# A nanobody against an ERCC4 domain protein, mutation by mutation

The target, an ERCC4 domain-containing protein from the TACK group, or possibly one domain of it: MREPLVVEVLADDREESGGVIEELRRLGATVYIRRLELGDYVVSEDVVVERKTANDFIASIIDRRLFEQARSLLRAFERVIMVVEGDLWSALRWRGVTYKHVLGALSSLALMGVSVVPTSGPRETAYLVYNLARKLQVDEGKRVRVSPTKLRMAKGGKTVREAQLNVIASIPGISYELAERILEHFGTPRRFFAAHPHELRKVRGLGEKRVRKIIEVLDTNCRTGGGARADLSDYLGEGSKTNSQ

The starting nanobody (VHH): QVQLQESGGGLVQAGGSLRLSCAASGRTSSIFAMGWFRKAPGKEREFVAAILLRYDVTYYADSVKGRFAFSRDNAKNTVYLQMNSLKPEDTAVYYCVASGTWVSLSGGRGRFDYWGQGTQVTVSS

Structure prediction before any mutation:
């Protein structure tokens, strides 16, 4: 006898009175309630749902907390779905923001890789959460998931060679054409990254300025060099006291 | 990759207790869930227990509820299975398992990517 597949959801304890958990259970999900540090519903090891009413969404634009919250979620989860529950455009009329503010926020979330999904109420929100969990959990032999980060990288890196070129070209000032010459000269990105500056100069298109930029990117210690700038007044007779970037 | 090493098996009389240990090594930051399966002669592998490590959510097969309990030492990447009130039918080879992905807790039928070598537990009457 074949046992039924079980859809499971982790829900934040602050969601207990919102109607979504009740409807998830009605749909047949097993819901585990825990205090979550981030997000409202966890539907897989790396996918989270954040639920905002239309009013809460607008409030988070006004108080400028929306994007910090989105960044925190994206640091913790590969995929972030933000549900905007309720009539966003009607709520706009009462809050002193324009459609341009809202569309600006939505476009920024899209570029960050946050998926925004509208729902009209808790029943629809629950179905969305349930359907996400089912799709992610039922396909246990093969996970059909495309990370926004992995998808963006894959657009330019379908082959190993394309991936190698993308790695090299990610350095500011290196075009795709220059990256091809670099890869042909060194054979692998590892050899390129390990090459002495003198050897870098042998590649056509890698002059002193570009070589210095490459070394700056590769060698600057992230804990000490990330914000240091030379004071331009140092060249006006005070001597150098800080480095410029 | 993840390597799992079980310990703590042995012979015990019915009503007694044992504690199994499973130490994980390798790419342990990729582990989402850990658990235990057992295999008795002439029977299929049976789910025993699982834990979602990040959220501390545990699940036990009905046959062991109330008798078996998880604990863990995050500093050592080790989970423990405390087995109390042991019965002869608990006699089996116990396998530590781990997954980097979601596993079904209530059904015990998720895919576990990593398996230990197993440790024998024998419960005499």
């Amino acid at each position: 006898m074949r046992e039924p597949l079980v859809v499971e959801v982790l829900a934040d304890d602050r969601e207990e009175s919102g109607g979504v958990i009740e409807e998830l259970r009605r749909l047949g999900a097993t819901v585990y309630i825990r205090r979550l540090e981030l997000g409202d519903y966890v539907v897989s090891e790396d996918v989270v749902v954040e639920r905002k009413t239309a009013n809460d969404f607008i409030a988070s634009i006004i108080d400028r907390r929306l994007f910090e919250q989105a960044r925190s979620l994206l640091r913790a989860f590969e995929r972030v779905i933000m549900v905007v529950e309720g009539d966003l455009w009607s709520a706009l009329r009462w809050r002193g923001v324009t459609y341009k503010h809202v569309l600006g926020a939505l476009s920024s979330l899209a570029l960050m890789g946050v998926s925004v999904v509208p729902t009209s109420g808790p029943r629809e929100t629950a179905y969305l959460v349930y359907n996400l969990a089912r799709k992610l959990q039922v396909d246990e032999g093969k996970r059909v998931r495309v990370s926004p980060t992995k998808l963006r990288m894959a657009k330019g890196g379908k082959t190993v060679r394309e991936a190698q070129l993308n790695v090299i070209a990610s350095i500011p000032g290196i075009s795709y054409e220059l990256a091809e010459r670099i890869l042909e000269h060194f054979g692998t990105p590892r050899r390129f990254f390990a090459a002495h500056p003198h050897e870098l100069r042998k590649v056509r298109g890698l002059g002193e300025k570009r070589v210095r930029k490459i070394i700056e990117v590769l060698d600057t210690n992230c804990r000490t060099g990330g914000g240091a700038r030379a004071d331009l007044s140092d060249y006006l007779g005070e001597g150098s006291k800080t480095n410029s970037q | 990759q993840v390597q799992l090493q079980e310990s703590g098996g042995g012979l015990v009389q019915a009503g007694g207790s044992l504690r199994l240990s499973c130490a994980a090594s390798g790419r342990t930051s990729s582990i989402f869930a850990m658990g235990w399966f057992r295999k008795a002669p002439g029977k299929e592998r049976e789910f025993v227990a699982a834990i979602l490590l990040r959220y501390d959510v545990t699940y036990y097969a009905d046959s062991v509820k109330g008798r078996f309990a998880f604990s863990r030492d995050n500093a050592k990447n080790t989970v423990y299975l405390q087995m109390n009130s042991l019965k002869p039918e608990d006699t089996a080879v116990y396998y530590c398992v781990a997954s980097g992905t979601w596993v079904s807790l209530s059904g015990g039928r998720g895919r576990f990517d990593y398996w230990g070598q197993g440790t024998q537990v024998t419960v005499s009457s």

The site is formed largely by target strands and loops, where hydrophobic Leu10, Leu36 and Val42 lie near acidic Glu8 and Glu45. In the binder's CDR2 loop, Tyr55 covers those hydrophobic residues, while Val57 meets target Tyr32 and Arg34. CDR3 runs past target Glu8, and CDR1 reaches target Glu45. Numbering is sequential along each chain and follows no antibody scheme.

Every structure and binding effect here is computed, not measured. Each trial is compared with the reference, the best design so far.

## Trial 1: L105F

What happens when CDR3 Leu105 becomes a larger, aromatic phenylalanine?

Prediction: The mutation is expected to impair binding and is dropped. Leu105 makes a backbone hydrogen bond to target Glu8 and rests against target Tyr32. The variant cannot be placed reliably, perhaps because the rigid ring fits poorly in this version of the loop.

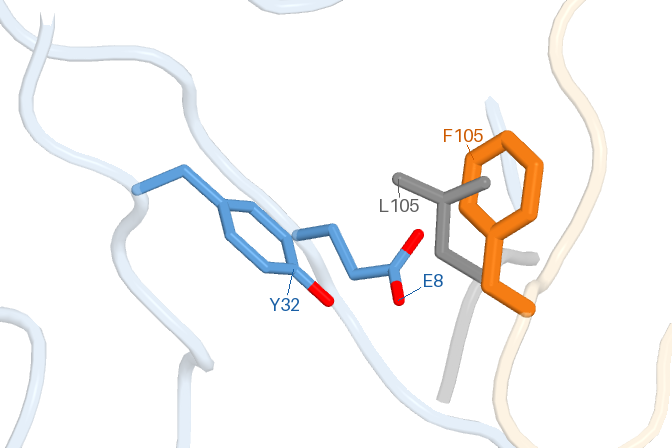
L105F on the earlier pose, with the old side chain gray, the new one orange, and target Glu8 and Tyr32 blue. The close-ups each come from a single predicted structure, whose polar contacts are dashed; the text follows the consensus of the predictions, so the two can differ.

## Trial 2: L52M, S104P, G107S

How does a methionine in CDR2 fare alongside a proline and a serine in CDR3?

Prediction: The combination is modelled as beneficial and becomes the reference. Binder Ser107 settles against target Val6, whereas glycine only grazed target Glu3. Met52 and Pro104, like their predecessors, make only faint contact. As the pose shifts, binder Trp102 gains target Val42 and binder Leu105 loses target Tyr32. Adding proline and removing glycine may stiffen CDR3 usefully, but this trial isolates no single mutation.

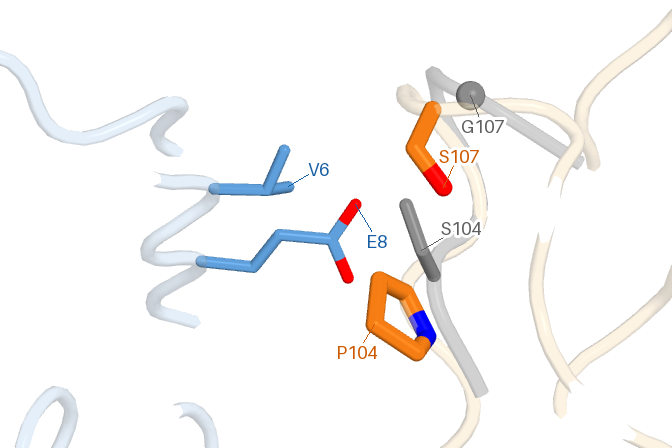
S104P and G107S beside target Val6 and Glu8, with the old binder laid onto the new pose.

## Trial 3: T101I, S106L, R109D

What if two CDR3 hydroxyl residues turn hydrophobic and an arginine turns acidic?

Prediction: By the model, this variant is far less likely to bind, and the reference stands. In the reference, Thr101 lies against target Glu45, Ser106 hydrogen-bonds to target Glu8 through backbone and side chain, and Arg109 forms a salt bridge with target Glu3. No dependable complex emerges afterward. The lost serine hydroxyl and the reversed charge are both plausible causes.

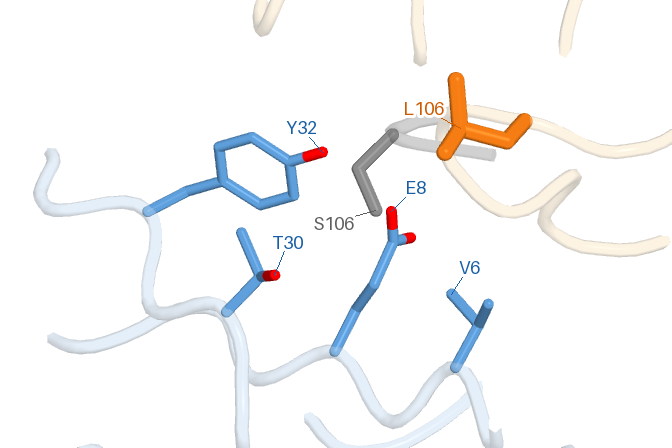
S106L on the earlier pose, among target Val6, Glu8, Thr30 and Tyr32.

## Trial 4: T58L, P104Y, L105M

Suppose CDR2 takes a leucine, and CDR3 a tyrosine and a methionine: which way does binding move?

Prediction: The set diminishes computed binding and is not kept. Tyr104 reaches target Gln137 and Met105 retains the backbone bond to target Glu8, while Leu58 gives up threonine's faint contact with target Arg34. The binder also shifts, separating its Tyr55, Val57 and Trp102 from target Val42, Arg34 and Gln137, respectively. Those losses may outweigh the new contact.

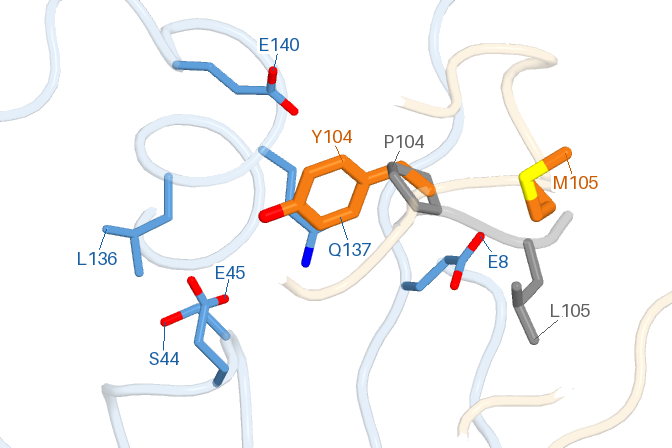
P104Y and L105M in the new pose, near target Glu8, Glu45 and Gln137.

## Trial 5: R54W, V103K, R109K

What comes of a tryptophan in CDR2 and two lysines in CDR3?

Prediction: The effect is expected to be strongly deleterious, so the reference is unchanged. Beforehand, Arg54 skims target Glu45 and Phe77, Val103 skims target Glu8, and Arg109 pairs with target Glu3. Lysines might seem suited to an acidic surface, but the variant has no trustworthy placement, and the contacts do not reveal why.

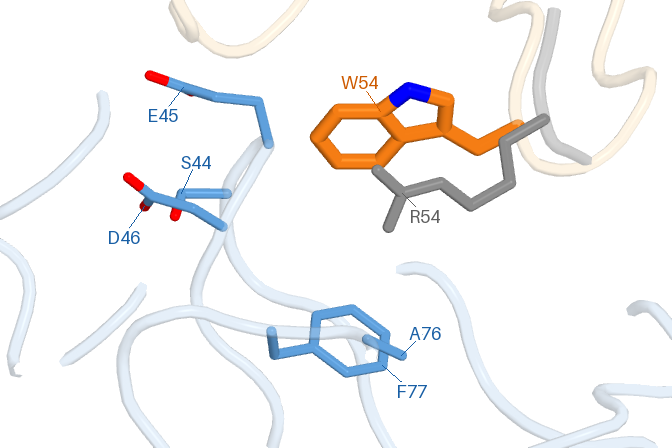
R54W on the earlier pose, near target Glu45, Ala76 and Phe77.

## Trial 6: S29E, Y55M, D56Y

How does the binder respond to a glutamate in CDR1 plus neighbouring changes in CDR2?

Prediction: Modelled binding is severely impaired, and the set is discarded. Ser29 has no lasting target contact and Asp56 only brushes target Arg34, but Tyr55 covers target Leu10, Leu36 and Val42. That makes Y55M the leading suspect for the failure to dock convincingly, though the three mutations are not separated here.

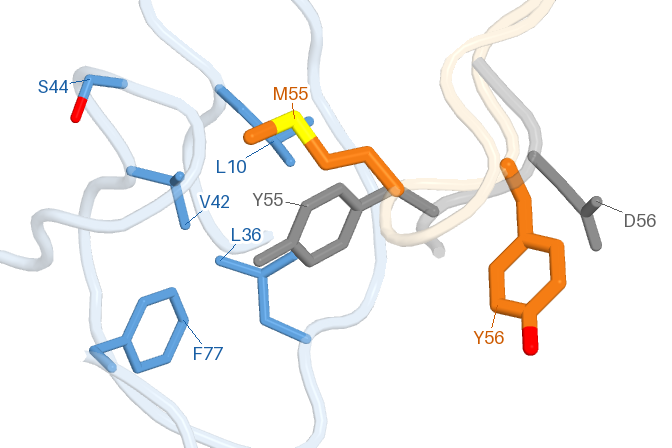
Y55M and D56Y on the earlier pose, near target Leu10, Leu36 and Val42.

## Trial 7: S107G

Does it matter if CDR3 Ser107 returns to glycine?

Prediction: The reversal is computed to be neutral, and the reference keeps serine. Contact with target Val6 fades to a light touch at little apparent cost. This suggests that the gain in trial 2 owes more to L52M, S104P or both.

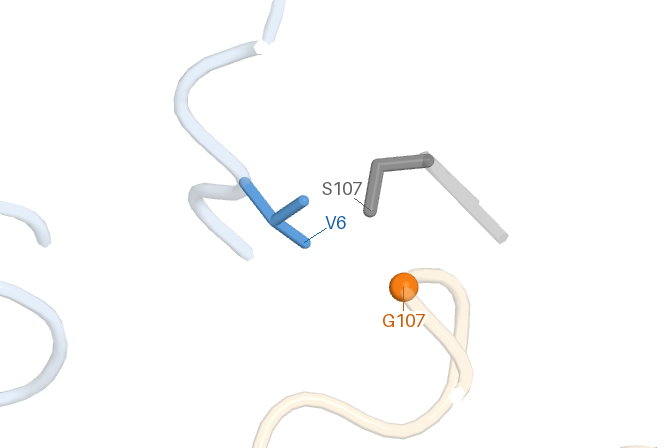
S107G beside target Val6.

## Trial 8: Y55M

What does methionine in place of CDR2 Tyr55 do alone?

Prediction: It is expected to diminish binding greatly, so tyrosine stays. The ring spans target Leu10, Leu36 and Val42, and without it the binder finds no reliable position. Methionine is hydrophobic too, but a thin, flexible chain probably cannot replace a broad, flat face. This mutation could by itself account for trial 6.

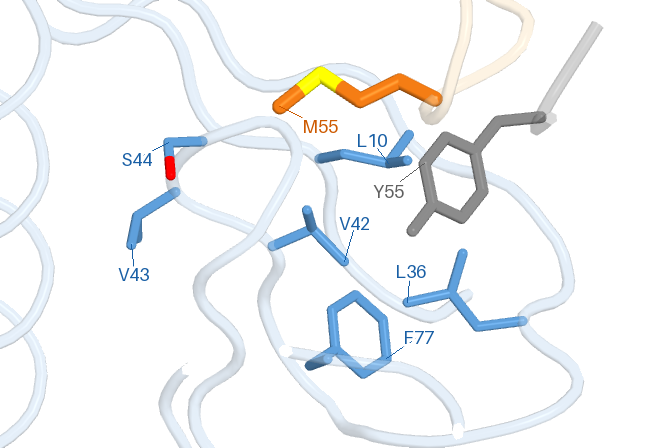
Y55M among target residues including Leu10, Leu36 and Val42.

## Trial 9: L105F

How does phenylalanine at CDR3 position 105 fare in the current reference?

Prediction: Here it improves modelled binding and is carried forward. The backbone bond to target Glu8 persists, and the pose adjusts so that binder Met52 presses against target Tyr32 and binder Pro104 against target Glu8. The ring gains no contact of its own, so its benefit seems indirect. The contrast with trial 1 implies that it depends on the mutations adopted in trial 2.

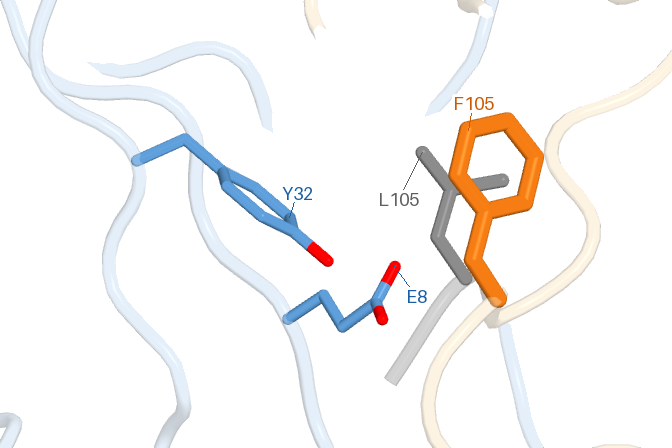
L105F with target Glu8 and Tyr32, the old binder laid onto the new pose.

## Trial 10: R54K

What follows from exchanging one positive side chain for another at CDR2 Arg54?

Prediction: The model finds binding about equally likely, and the reference retains arginine. Its glancing contacts with target Glu45, Ala76 and Phe77 disappear with lysine, which suggests that they contribute little.

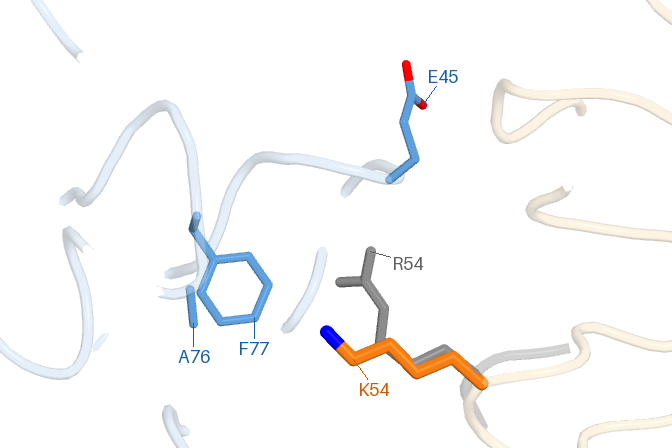
R54K near target Glu45, Ala76 and Phe77.

## Trial 11: F32R

What if CDR1 Phe32 trades its ring for a positive charge?

Prediction: The mutation is modelled as highly deleterious and is rejected. Binder Phe32 lies against target Glu45. Arginine could in principle form a salt bridge there, yet no credible complex results. Glutamate also has a nonpolar stem, and a ring fitted against it may be worth more than an opposite charge.

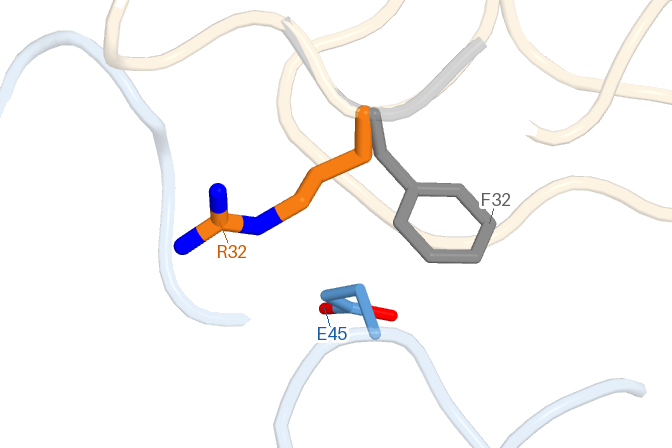
F32R on the earlier pose, beside target Glu45.

## Trial 12: R54K, G108A, R111E

Where does binding go when R54K comes with an alanine and a charge reversal in CDR3?

Prediction: Together they boost computed binding, giving a new reference. In the shifted pose, Lys54 grazes target Ala76 and Phe77 but no longer Glu45, and Ala108, like the glycine before it, has no steady partner. Glu111 just reaches target Lys142, whereas Arg111 had no lasting contact. Charge attraction or a less flexible loop may help, but such faint contacts do not settle the cause.

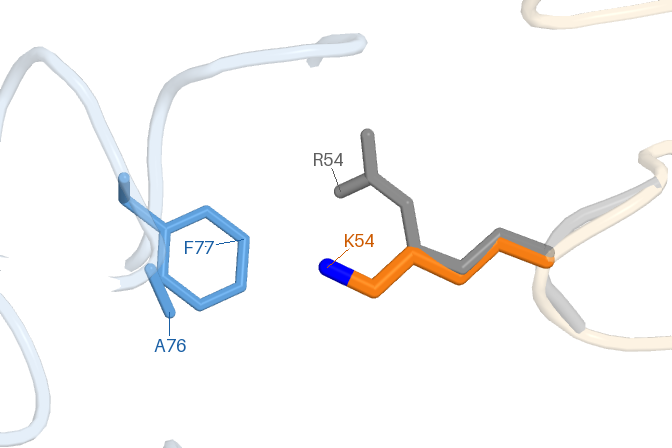
R54K in the new pose, near target Ala76 and Phe77.

## Trial 13: F32M, Y59F, G100I

What is the effect of one hydrophobic substitution in each CDR?

Prediction: The variant is much less likely to bind, by the model, and is set aside. In the reference, binder Phe32 leans on target Glu45, binder Gly100 lightly touches it, and binder Tyr59 meets target Tyr32. The new arrangement is too uncertain to read. A lost ring, a lost hydroxyl or crowding by isoleucine could each be responsible.

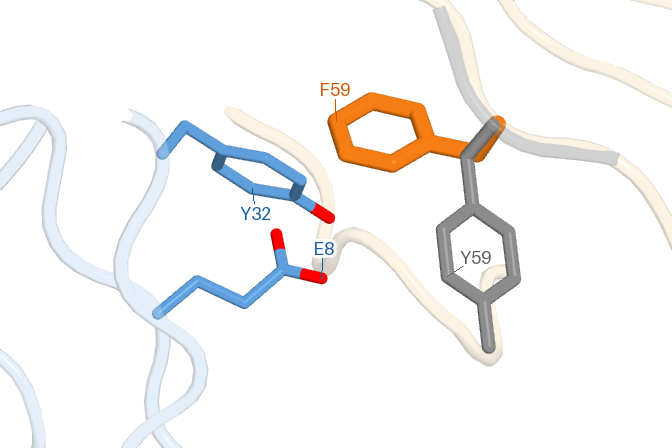
Y59F on the earlier pose, with target Glu8 and Tyr32.

## Trial 14: Y59F, T101H, W102S

And if Y59F in CDR2 comes instead with a histidine and a serine in CDR3?

Prediction: These mutations are expected to impair binding sharply, and none is kept. Trp102 nestles against target Glu8, Leu10, Val42, Val43, Ser44 and Gln137, with a hydrogen bond to Glu8 and a backbone bond to Glu45. Serine is far too small to fill that space, a likely reason that the variant cannot be positioned with confidence. Still, binder Tyr59 and Thr101, which meet target Tyr32 and Glu45 respectively, change too.

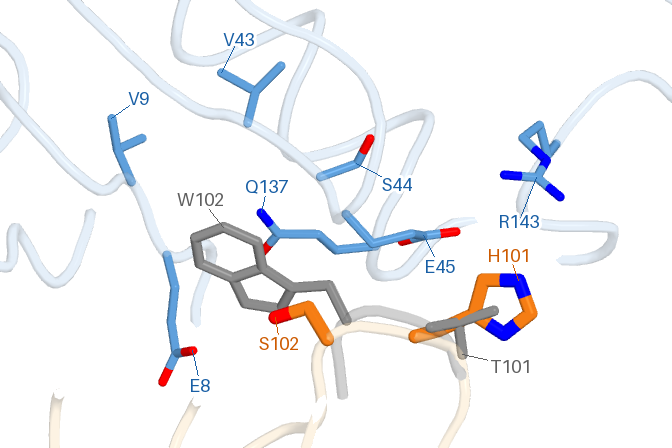
W102S and T101H on the earlier pose, near target Glu8, Val43, Glu45 and Gln137.

## Trial 15: R109M

What happens when CDR3 Arg109 becomes a long but uncharged methionine?

Prediction: The change is computed to be deleterious, so arginine remains. In this reference it lies along target Leu5, which methionine hardly reaches. The pose moves, and binder Tyr59, Trp102 and Pro104 lose their packing with target Tyr32, Leu10 and Glu8, respectively. A peripheral change thus appears to loosen the centre.

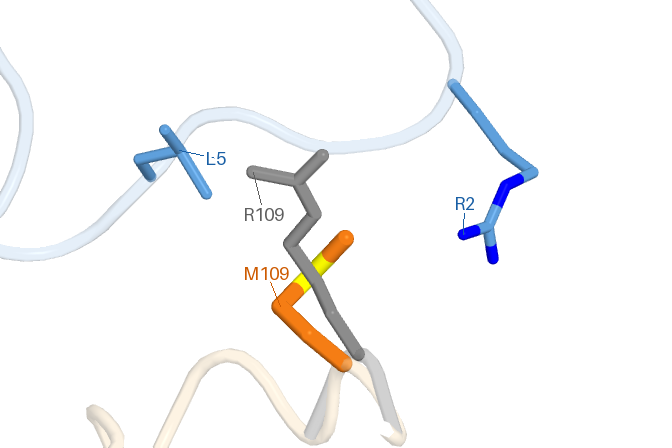
R109M in the new pose, near target Arg2 and Leu5.

## Trial 16: R109L

How does a shorter, branched leucine do at the same position?

Prediction: It also diminishes modelled binding, and the reference holds. The pose shifts, and Leu109 loses arginine's contact with target Leu5 without finding another. Both replacements suggest that hydrophobicity is not enough here, and that reach or charge matters.

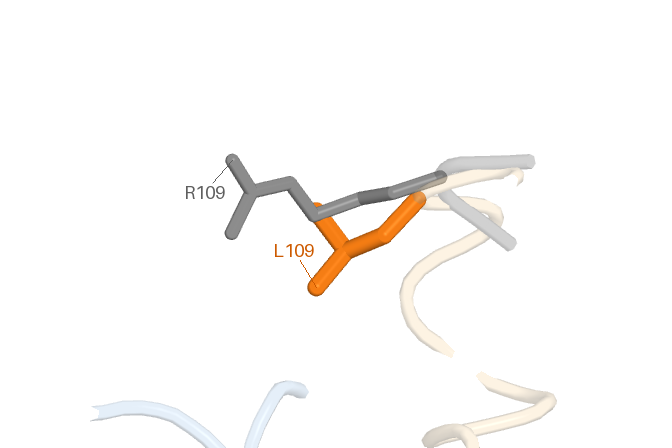
R109L with the old binder laid onto the new pose and no target residue close enough to draw.

## What this target wants from a binder

The best design overall comes from trial 12: QVQLQESGGGLVQAGGSLRLSCAASGRTSSIFAMGWFRKAPGKEREFVAAIMLKYDVTYYADSVKGRFAFSRDNAKNTVYLQMNSLKPEDTAVYYCVASGTWVPFSSARGEFDYWGQGTQVTVSS

It carries L52M, R54K, S104P, L105F, G107S, G108A and R111E. It is predicted to be far more likely to bind than the start, with moderate confidence in the modelled interface.

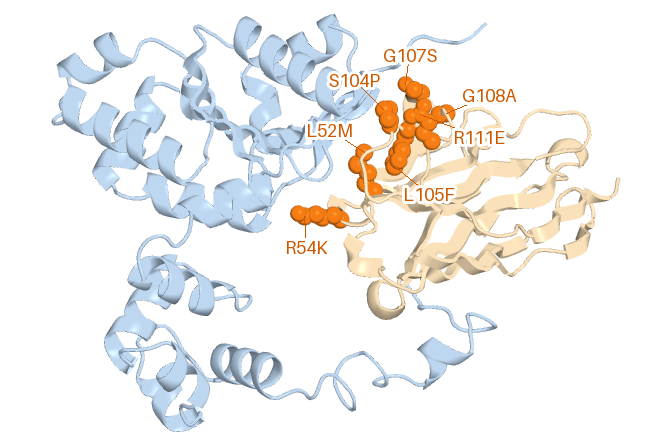
The final complex, with the target pale blue, the binder pale orange and side chains that differ from the start as orange spheres.

The predictions favor large aromatic side chains at the centre: binder Tyr55 over target Leu10, Leu36 and Val42, and binder Trp102 between target Glu8 and Glu45, although Trp102 is never mutated alone. Against target Glu45, they favor the ring of binder Phe32, with Thr101 alongside. Target Glu8 takes hydrogen bonds from binder Trp102, the Phe105 backbone and the small, polar Ser106. Binder Met52, Val57 and Tyr59 supply nonpolar surface around target Tyr32, and the long Arg109 reaches target Leu5.

The predictions disfavor methionine at binder position 55, arginine at 32 and hydrophobic replacements at 109, while tolerating lysine at 54 and glycine at 107. They favor Phe105 only after other loop changes, so a mutation that is deleterious in one background can deserve another trial in the next.